User: Which surface does this antibody Fv cover on its target, a lipoyl-binding domain-containing protein from Actinomycetota?

Target, possibly one domain of the protein: MAVLVTMPALGEDIVEGTVIRWLKQVGDRVEAGEPLVEVSTDKVDTEIPAEASGELHEIRVPAGRTAPVGTPIAVIEPLADVDDGGPGPGA

Starting Fv: VH: EVTLKESGPALVKPTQTLTLTCTFSGFSLSTGLMGAGWIRQPPGKALEWLANIWSNDVKFYNPSLKNRLTISKDTSKNQVVLTMTNMDPVDTATYYCARLYSVVLDVWGQGTMVTVSS VL: DIQMTQSPSSLSASVGDRVTITCLASEDIDKNIAWYQQKPGKAPKLLIYADYFLNSGVPSRFSGSGSGTDYTLTISSLQPEDFATYYCQQLESLPWTFGGGTKVEIK

Predicted structure:
């Protein structure tokens, strides 16, 4: 099942974030926990790790756009890897 | 096999508080991308999203019902609980819990019908 | 809030027909849409998520497509078990909202 990577909750009063830059390209292999995207909020700039291992299949929010917390920003398609475990969700 | 089952009262009087329990198996809310959500459907009408909770305890509520809803989980019991205050006859609906895989509601419980009347 | 306008509200079709159901979002949802099937007295069943991803165990005659505000669910050859009500749901932003449904009936 493909994983929808979302704009995470980065603090109690943070309702959105801006994508600064993608650290991976569409078609790249990513590993769970690997830095995937850099985001900016009113309070902090931070790197968001990949929530699952697989291929970065799509970028739905390009660099420079703002997305609300919980909005899908990318799609990771798991390769035929079993027992990957994936990190917890950021939504 | 992933399963979810809703439990709670079938009949509630106006102004009372509704408490619904979702008991699930085949997944855990202690780790991973998992969450649970609550959705309702009035008889013959469309679905309405109510609330979510994820394994990291992040919660979201439908703002049209804010201040009426509280969602919580008991990971050790494989349960998610929804509380909805000040029930009204317009809240009569079938209430579903569903598993969230990230933001996708991929497995649903059978639902429980809640009627609000005097 | 993003409103989902689903059409038609109902349709009649025969086994073997190609069926197309449309959802129009009030703003761009970037392919962040899910489709559900619901039979009377039963819970919704996820068919399609993120526009075109087929959920596990869903027959390949179901497909999703679209972009921007316009999205479709297609059943390429309607089967007897496909008579149901279908709902779209946007996954773009909270609150998540559903279409009004499309009832597919036997002609």
């Amino acid at each position: 099942m493909a994983v929808l990577v979302t704009m995470p909750a980065l603090g109690e009063d943070i309702v959105e974030g801006t994508v600064i830059r993608w650290l991976k390209q569409v078609g790249d292999r990513v590993e769970a926990g690997e830095p995937l995207v850099e985001v900016s909020t009113d309070k902090v700039d931070t790197e968001i790790p990949a929530e699952a291992s697989g291929e970065l299949h799509e970028i739905r929010v390009p660099a420079g756009r703002t997305a609300p917390v919980g909005t899908p920003i990318a799609v990771i398609e798991p390769l035929a890897d079993v027992d990957d475990g994936g990190p917890g969700p950021g939504a | 096999e992933v399963t979810l089952k809703e439990s709670g009262p079938a009949l509630v009087k106006p102004t009372q508080t509704l408490t619904l329990t979702c008991t699930f198996s085949g997944f855990s809310l202690s780790t991973g991308l998992m969450g649970a959500g609550w959705i309702r459907q009035p008889p013959g009408k469309a679905l309405e999203w109510l609330a979510n909770i994820w394994s990291n305890d992040v919660k979201f509520y439908n703002p049209s019902l804010k201040n009426r809803l509280t969602i919580s989980k008991d990971t050790s019991k494989n349960q998610v609980v929804l509380t909805m205050t000040n029930m009204d006859p317009v809240d009569t609906a079938t209430y579903y819990c569903a598993r969230l895989y990230s933001v996708v509601l991929d497995v649903w419980g059978q639902g429980t019908m809640v009627t609000v009347s005097s | 809030d993003i409103q989902m306008t689903q059409s038609p509200s109902s349709l009649s079709a025969s086994v073997g027909d190609r069926v197309t159901i449309t959802c129009l979002a009030s703003e761009d949802i970037d392919k962040n849409i899910a489709w559900y099937q619901q039979k009377p007295g039963k819970a919704p069943k996820l068919l399609i998520y993120a526009d075109y991803f087929l959920n596990s165990g869903v027959p390949s005659r179901f497909s999703g497509s679209g972009s921007g505000t316009d999205y479709t669910l297609t059943i390429s050859s309607l089967q007897p078990e496909d008579f149901a009500t279908y709902y779209c749901q946007q996954l773009e932003s909270l609150p998540w909202t559903f279409g009004g449904g499309t009832k597919v009936e036997i002609k």

Reply: It mainly covers the N-terminal stretch from Met1 to Thr6, the region around His57 and Arg60, and the loop and strand from Pro68 to Val75. These structures and all effects on binding come from computation, with nothing measured in an experiment.

Antibody residues carry H: for heavy chain or L: for light chain, and target residues have no prefix. Numbering is sequential along each chain.

User: What does L:Ser93 to Ile do in the first trial?

Reply: This CDR-L3 serine only grazes Pro68 and Thr71. The edit is predicted to be beneficial, and the variant becomes the current lead. Isoleucine rests against Pro68, probably giving the proline ring a better nonpolar partner, although H:Val58 loses its contact with Ala91.

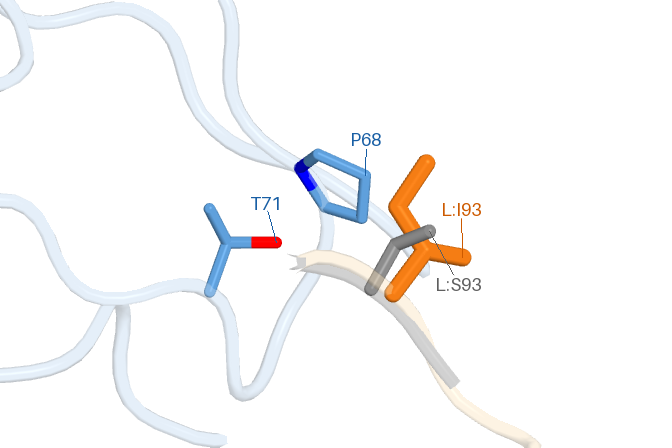
L:Ser93 to Ile beside Pro68 and Thr71, with the old side chain gray, the new one orange and target residues blue. Each close-up shows one of several predicted models, with close polar atoms joined by dashes; the text goes by what most predictions agree on, which may be fewer bonds.

User: And H:Val58 to Ile?

Reply: In the current lead, this CDR-H2 valine just reaches Ala9. The prediction is neutral, so valine stays. Isoleucine makes the same marginal contact, suggesting that its extra carbon finds little to bury.

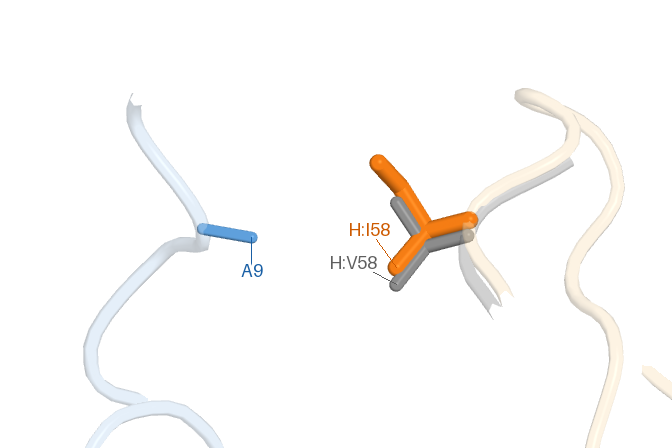
H:Val58 to Ile near Ala9.

User: What about L:Phe53 to Ala?

Reply: The ring, in CDR-L2, lies against Ala2 and Val75. Removing it is expected to reduce affinity sharply, and the edit is dropped. Alanine keeps no stable contact, L:Ala50 leaves Leu4, and L:Tyr52 trades its hydrogen bond with Glu58 for one with Glu77. The ring seems both to cover a hydrophobic patch and to position its loop.

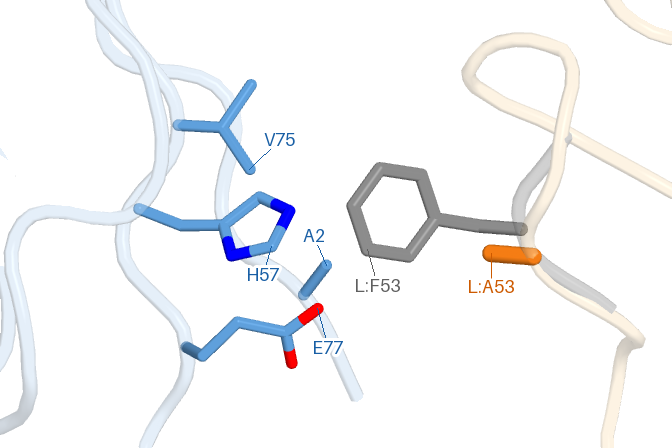
L:Phe53 to Ala with Ala2, His57, Val75 and Glu77.

User: How does L:Phe53 to Met fare together with L:Asn55 to Phe?

Reply: While L:Phe53 covers Ala2 and Val75, L:Asn55 in the same loop brushes Met1. The pair is predicted to be strongly deleterious and is not kept. The variant cannot be placed reliably on the target, so its contacts are unknown. Losing the ring at L:53 could explain this, as with alanine, but neither edit is isolated.

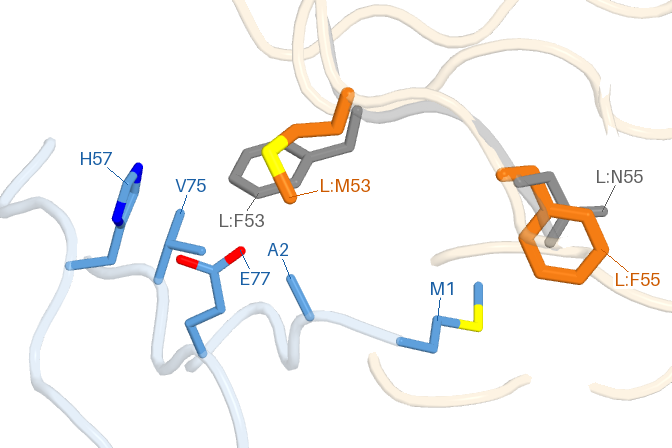
L:Phe53 to Met and L:Asn55 to Phe, overlaid on the earlier design's pose near Met1, Ala2, His57 and Val75.

User: What happens with L:Leu91 to Ile plus L:Glu92 to Asn?

Reply: In CDR-L3, L:Leu91 lightly touches Leu4 and Pro72, and the backbone of L:Glu92 hydrogen-bonds to Thr71. Together the edits are expected to enhance affinity, and both join the current lead. Their own contacts are unchanged, while H:Ser102 now also presses against Leu4. A subtle shift in fit is possible, but the contacts offer no clear explanation, and neither edit can be credited alone.

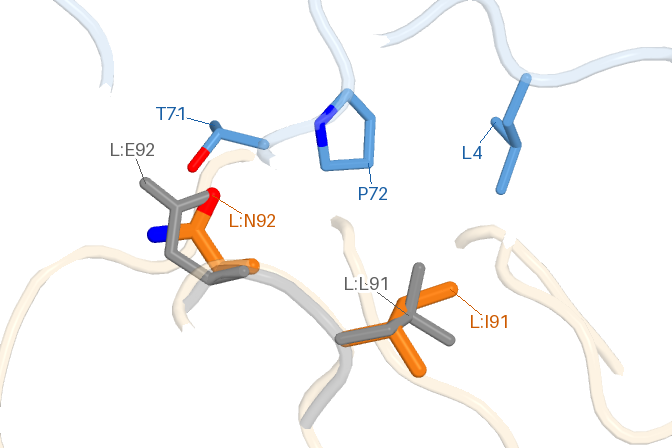
L:Leu91 to Ile and L:Glu92 to Asn with Leu4, Thr71 and Pro72.

User: What is the effect of L:Tyr49 to His?

Reply: This framework tyrosine sits against Met1 and Ala2 and hydrogen-bonds to the Ala2 backbone. A large reduction in affinity is predicted, so tyrosine remains. Histidine touches both residues but lacks the hydrogen bond. Either that loss or its smaller, more polar ring might matter, and this trial alone cannot separate them.

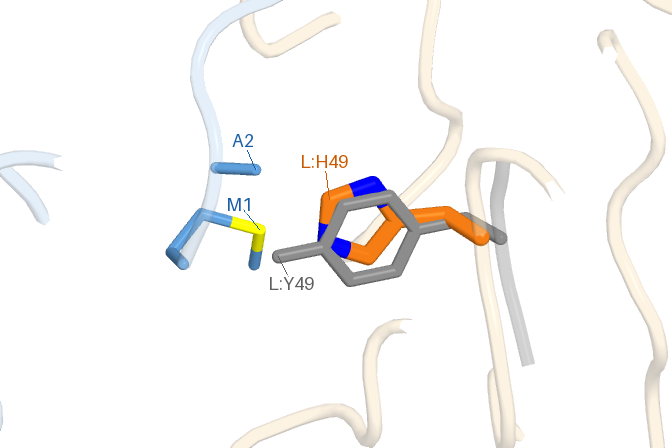
L:Tyr49 to His beside Met1 and Ala2.

User: And H:Val103 to Tyr?

Reply: This CDR-H3 valine nestles against Leu4 and Thr6. Tyrosine is predicted to be highly deleterious and is discarded. No dependable model of the complex emerges. Plausibly, a long aromatic side chain cannot fit where compact valine meets the target's strand.

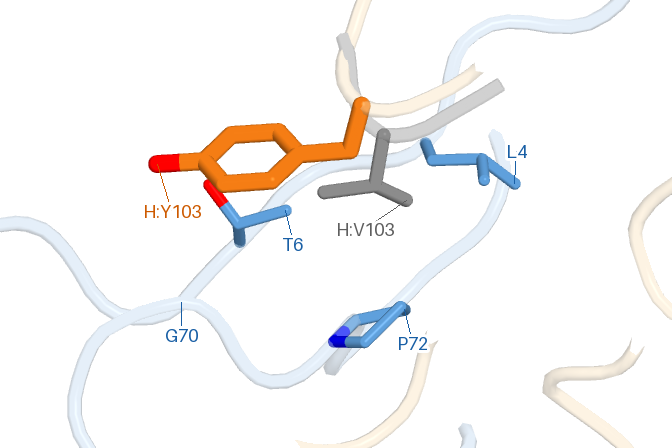
H:Val103 to Tyr with Leu4, Thr6, Gly70 and Pro72.

User: What about its neighbour, H:Ser102 to Ile?

Reply: The serine lies against Leu4 and hydrogen-bonds to that residue's backbone. The edit is expected to reduce affinity greatly, leaving the current lead unchanged. The variant's placement is uncertain, but isoleucine adds bulk and has no hydroxyl, either of which could spoil a close approach to the strand.

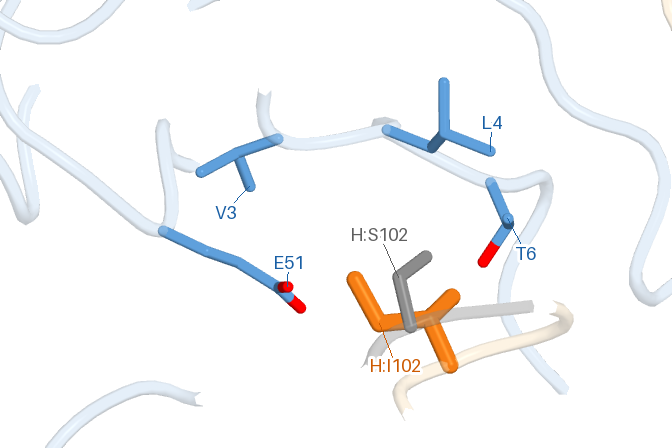
H:Ser102 to Ile with Val3, Leu4, Thr6 and Glu51.

User: How does L:Ala50 to Glu turn out?

Reply: This CDR-L2 alanine contacts Leu4, and its backbone hydrogen-bonds to Arg60. The prediction is strongly deleterious, so alanine stays. There is no trustworthy arrangement from which to read new contacts. Although glutamate can pair with arginine, here it probably forces bulk and charge against nonpolar Leu4.

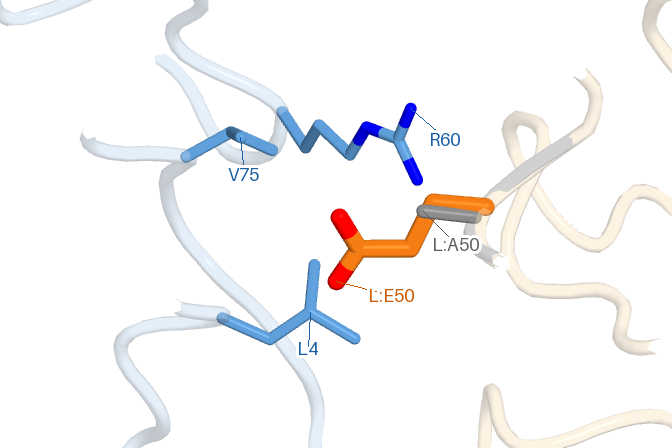
L:Ala50 to Glu, overlaid on the earlier design's pose near Leu4, Arg60 and Val75.

User: What does L:Asp30 to Asn do?

Reply: The aspartate, in CDR-L1, forms a salt bridge with Arg65. The edit is expected to enhance affinity and is carried forward. Asparagine gives up the salt bridge and hydrogen-bonds to the Arg60 backbone. Its amide can donate a hydrogen bond, which a carboxylate cannot, and that may be worth more here than the ion pair.

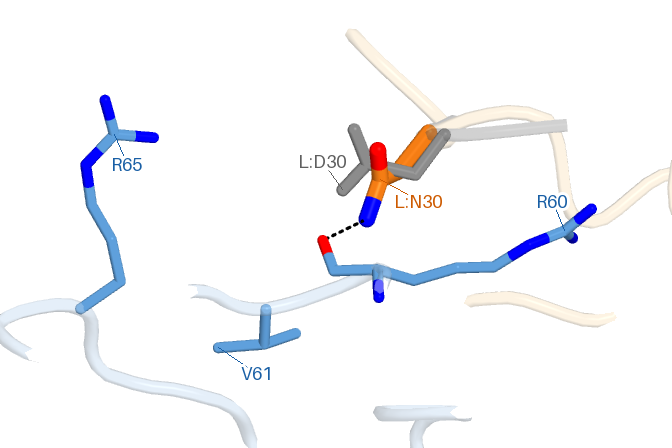
L:Asp30 to Asn with Arg60, Val61 and Arg65.

User: What about H:Ser102 to Gly combined with H:Asp106 to Glu?

Reply: Both are in CDR-H3, where the serine contacts Leu4 and bonds to its backbone, and the aspartate leans on Met1. The combination is predicted to be deleterious, and neither edit is kept. Glutamate still meets Met1, whereas glycine has no lasting contact. Losing the serine's interactions is the likelier cause, though the paired edits leave that unproven.

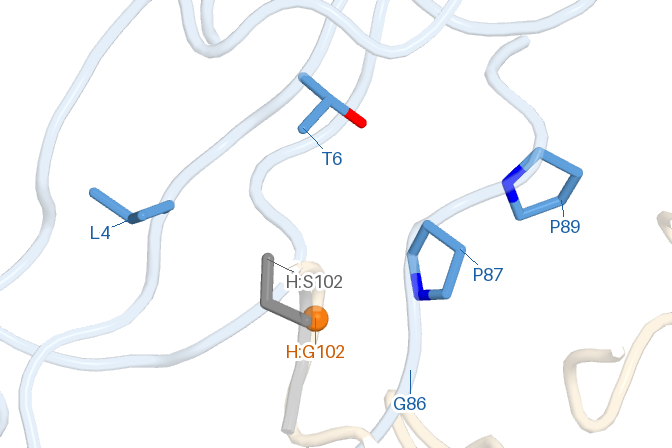
H:Ser102 to Gly with Leu4, Thr6, Pro87 and Pro89.

User: And L:Tyr49 to Phe?

Reply: The tyrosine still covers Met1 and Ala2 and bonds to the Ala2 backbone. This edit is predicted to be neutral, so the current lead stands. Phenylalanine keeps the packing without the hydrogen bond, and H:Val58 settles against Ala9. The bond therefore looks dispensable, which suggests that histidine's problem is its size or polarity.

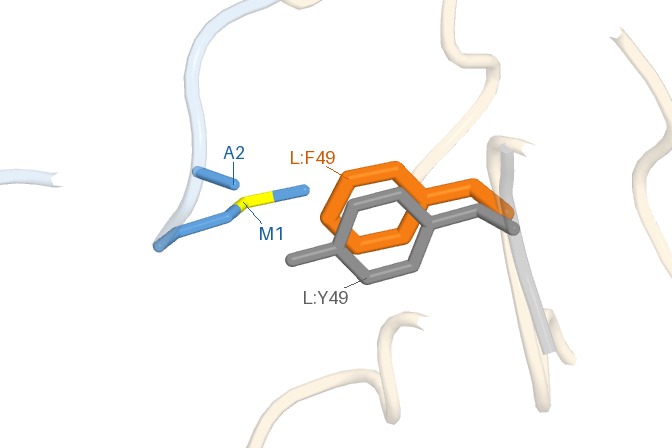
L:Tyr49 to Phe beside Met1 and Ala2.

User: How does H:Ser102 to Leu fare?

Reply: This again replaces the serine that touches Leu4 and bonds to its backbone. Affinity is expected to fall steeply, and serine is retained. The complex cannot be modelled with confidence. Taken with the isoleucine and glycine trials, this suggests a tight site suited to a small side chain that can hydrogen-bond.

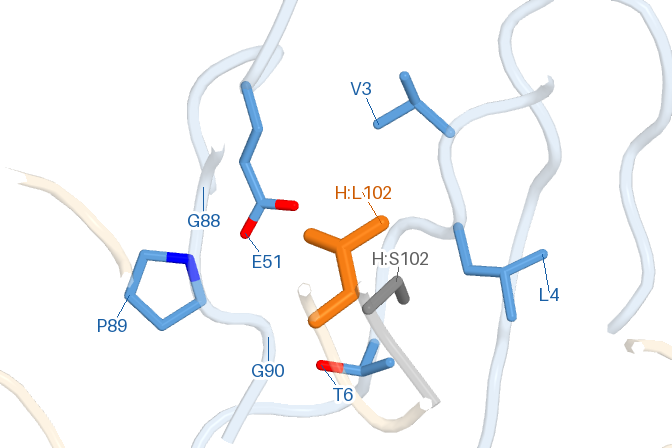
H:Ser102 to Leu with Val3, Leu4, Thr6, Glu51 and Pro89.

User: What happens with L:Leu94 to Phe?

Reply: This CDR-L3 leucine has no consistent contact with the target. Phenylalanine is predicted to be beneficial and enters the current lead. Its ring just skims Val69 and Gly70. It may cover a little more of that loop, but such faint contacts explain the gain only weakly.

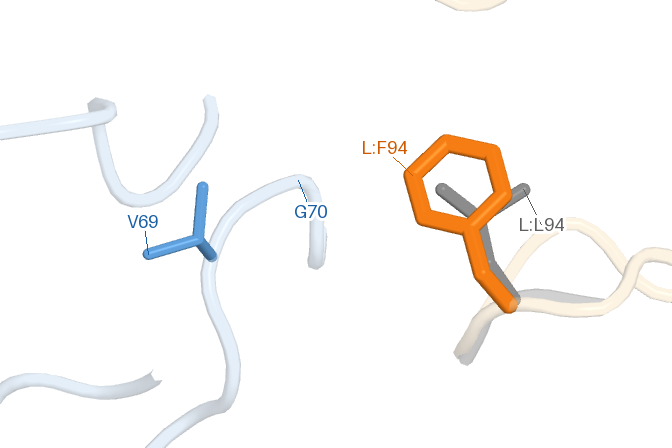
L:Leu94 to Phe near Val69 and Gly70.

User: What about H:Leu33 to Asp with L:Ile93 to Ala?

Reply: H:Leu33, in CDR-H1, rests on Val3 and Glu51, and L:Ile93 on Pro68. The pair is expected to reduce affinity severely and is rejected. Aspartate loses Val3 and hardly reaches Glu51, while alanine only grazes Pro68. Both give up nonpolar packing, and aspartate may also be repelled by Glu51, but their shares cannot be separated.

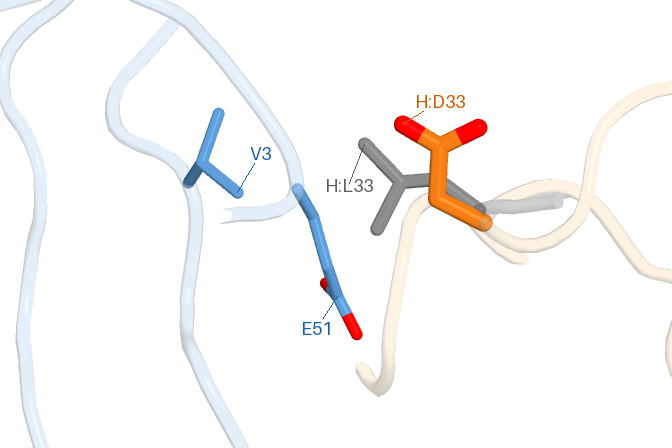
H:Leu33 to Asp beside Val3 and Glu51.

User: And H:Phe60 to Asp?

Reply: This CDR-H2 ring lies against Val69. The edit is predicted to be very deleterious, so phenylalanine stays. Aspartate holds no steady contact, and H:Val104 also loses its packing against Leu4. A short, charged side chain is probably a poor partner for valine, and the disturbance appears to reach CDR-H3.

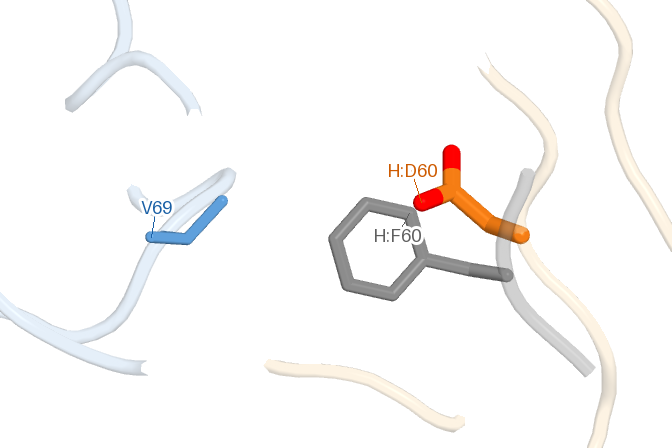
H:Phe60 to Asp near Val69.

User: Which design comes out best overall?

Reply: The best is the current lead: VH: EVTLKESGPALVKPTQTLTLTCTFSGFSLSTGLMGAGWIRQPPGKALEWLANIWSNDVKFYNPSLKNRLTISKDTSKNQVVLTMTNMDPVDTATYYCARLYSVVLDVWGQGTMVTVSS VL: DIQMTQSPSSLSASVGDRVTITCLASEDINKNIAWYQQKPGKAPKLLIYADYFLNSGVPSRFSGSGSGTDYTLTISSLQPEDFATYYCQQINIFPWTFGGGTKVEIK

It carries L:Asp30 to Asn, L:Leu91 to Ile, L:Glu92 to Asn, L:Ser93 to Ile and L:Leu94 to Phe, with the heavy chain unchanged. Together these are predicted to be strongly beneficial relative to the start, and the interface is modelled with confidence.

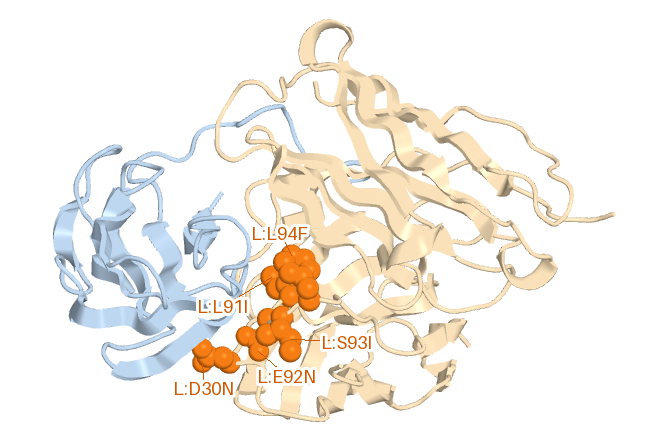
The whole final complex, with the target pale blue, the binder pale orange and side chains that differ from the start as orange spheres.

User: What does this target want from a binder?

Reply: The predictions favor a close fit around Leu4, with a small hydrogen-bonding serine at H:102, a compact valine at H:103 and alanine at L:50. Around that centre they favor hydrophobic rings: tyrosine or phenylalanine at L:49 over Met1 and Ala2, phenylalanine at L:53 over Ala2 and Val75, and phenylalanine at H:60 over Val69. Leucine at H:33 also seems useful against Val3, though that rests on a paired trial.

Along the Pro68 loop, the preference is for nonpolar bulk, with isoleucine at L:93 and phenylalanine at L:94, while L:Ile91 and L:Asn92 are supported only as a pair. At L:30, a neutral amide reaching the Arg60 backbone is favored over a salt bridge to Arg65.

The predictions argue against crowding Leu4 with larger side chains, replacing the contacting rings with smaller or more polar groups, and putting acidic residues against the target's nonpolar patches.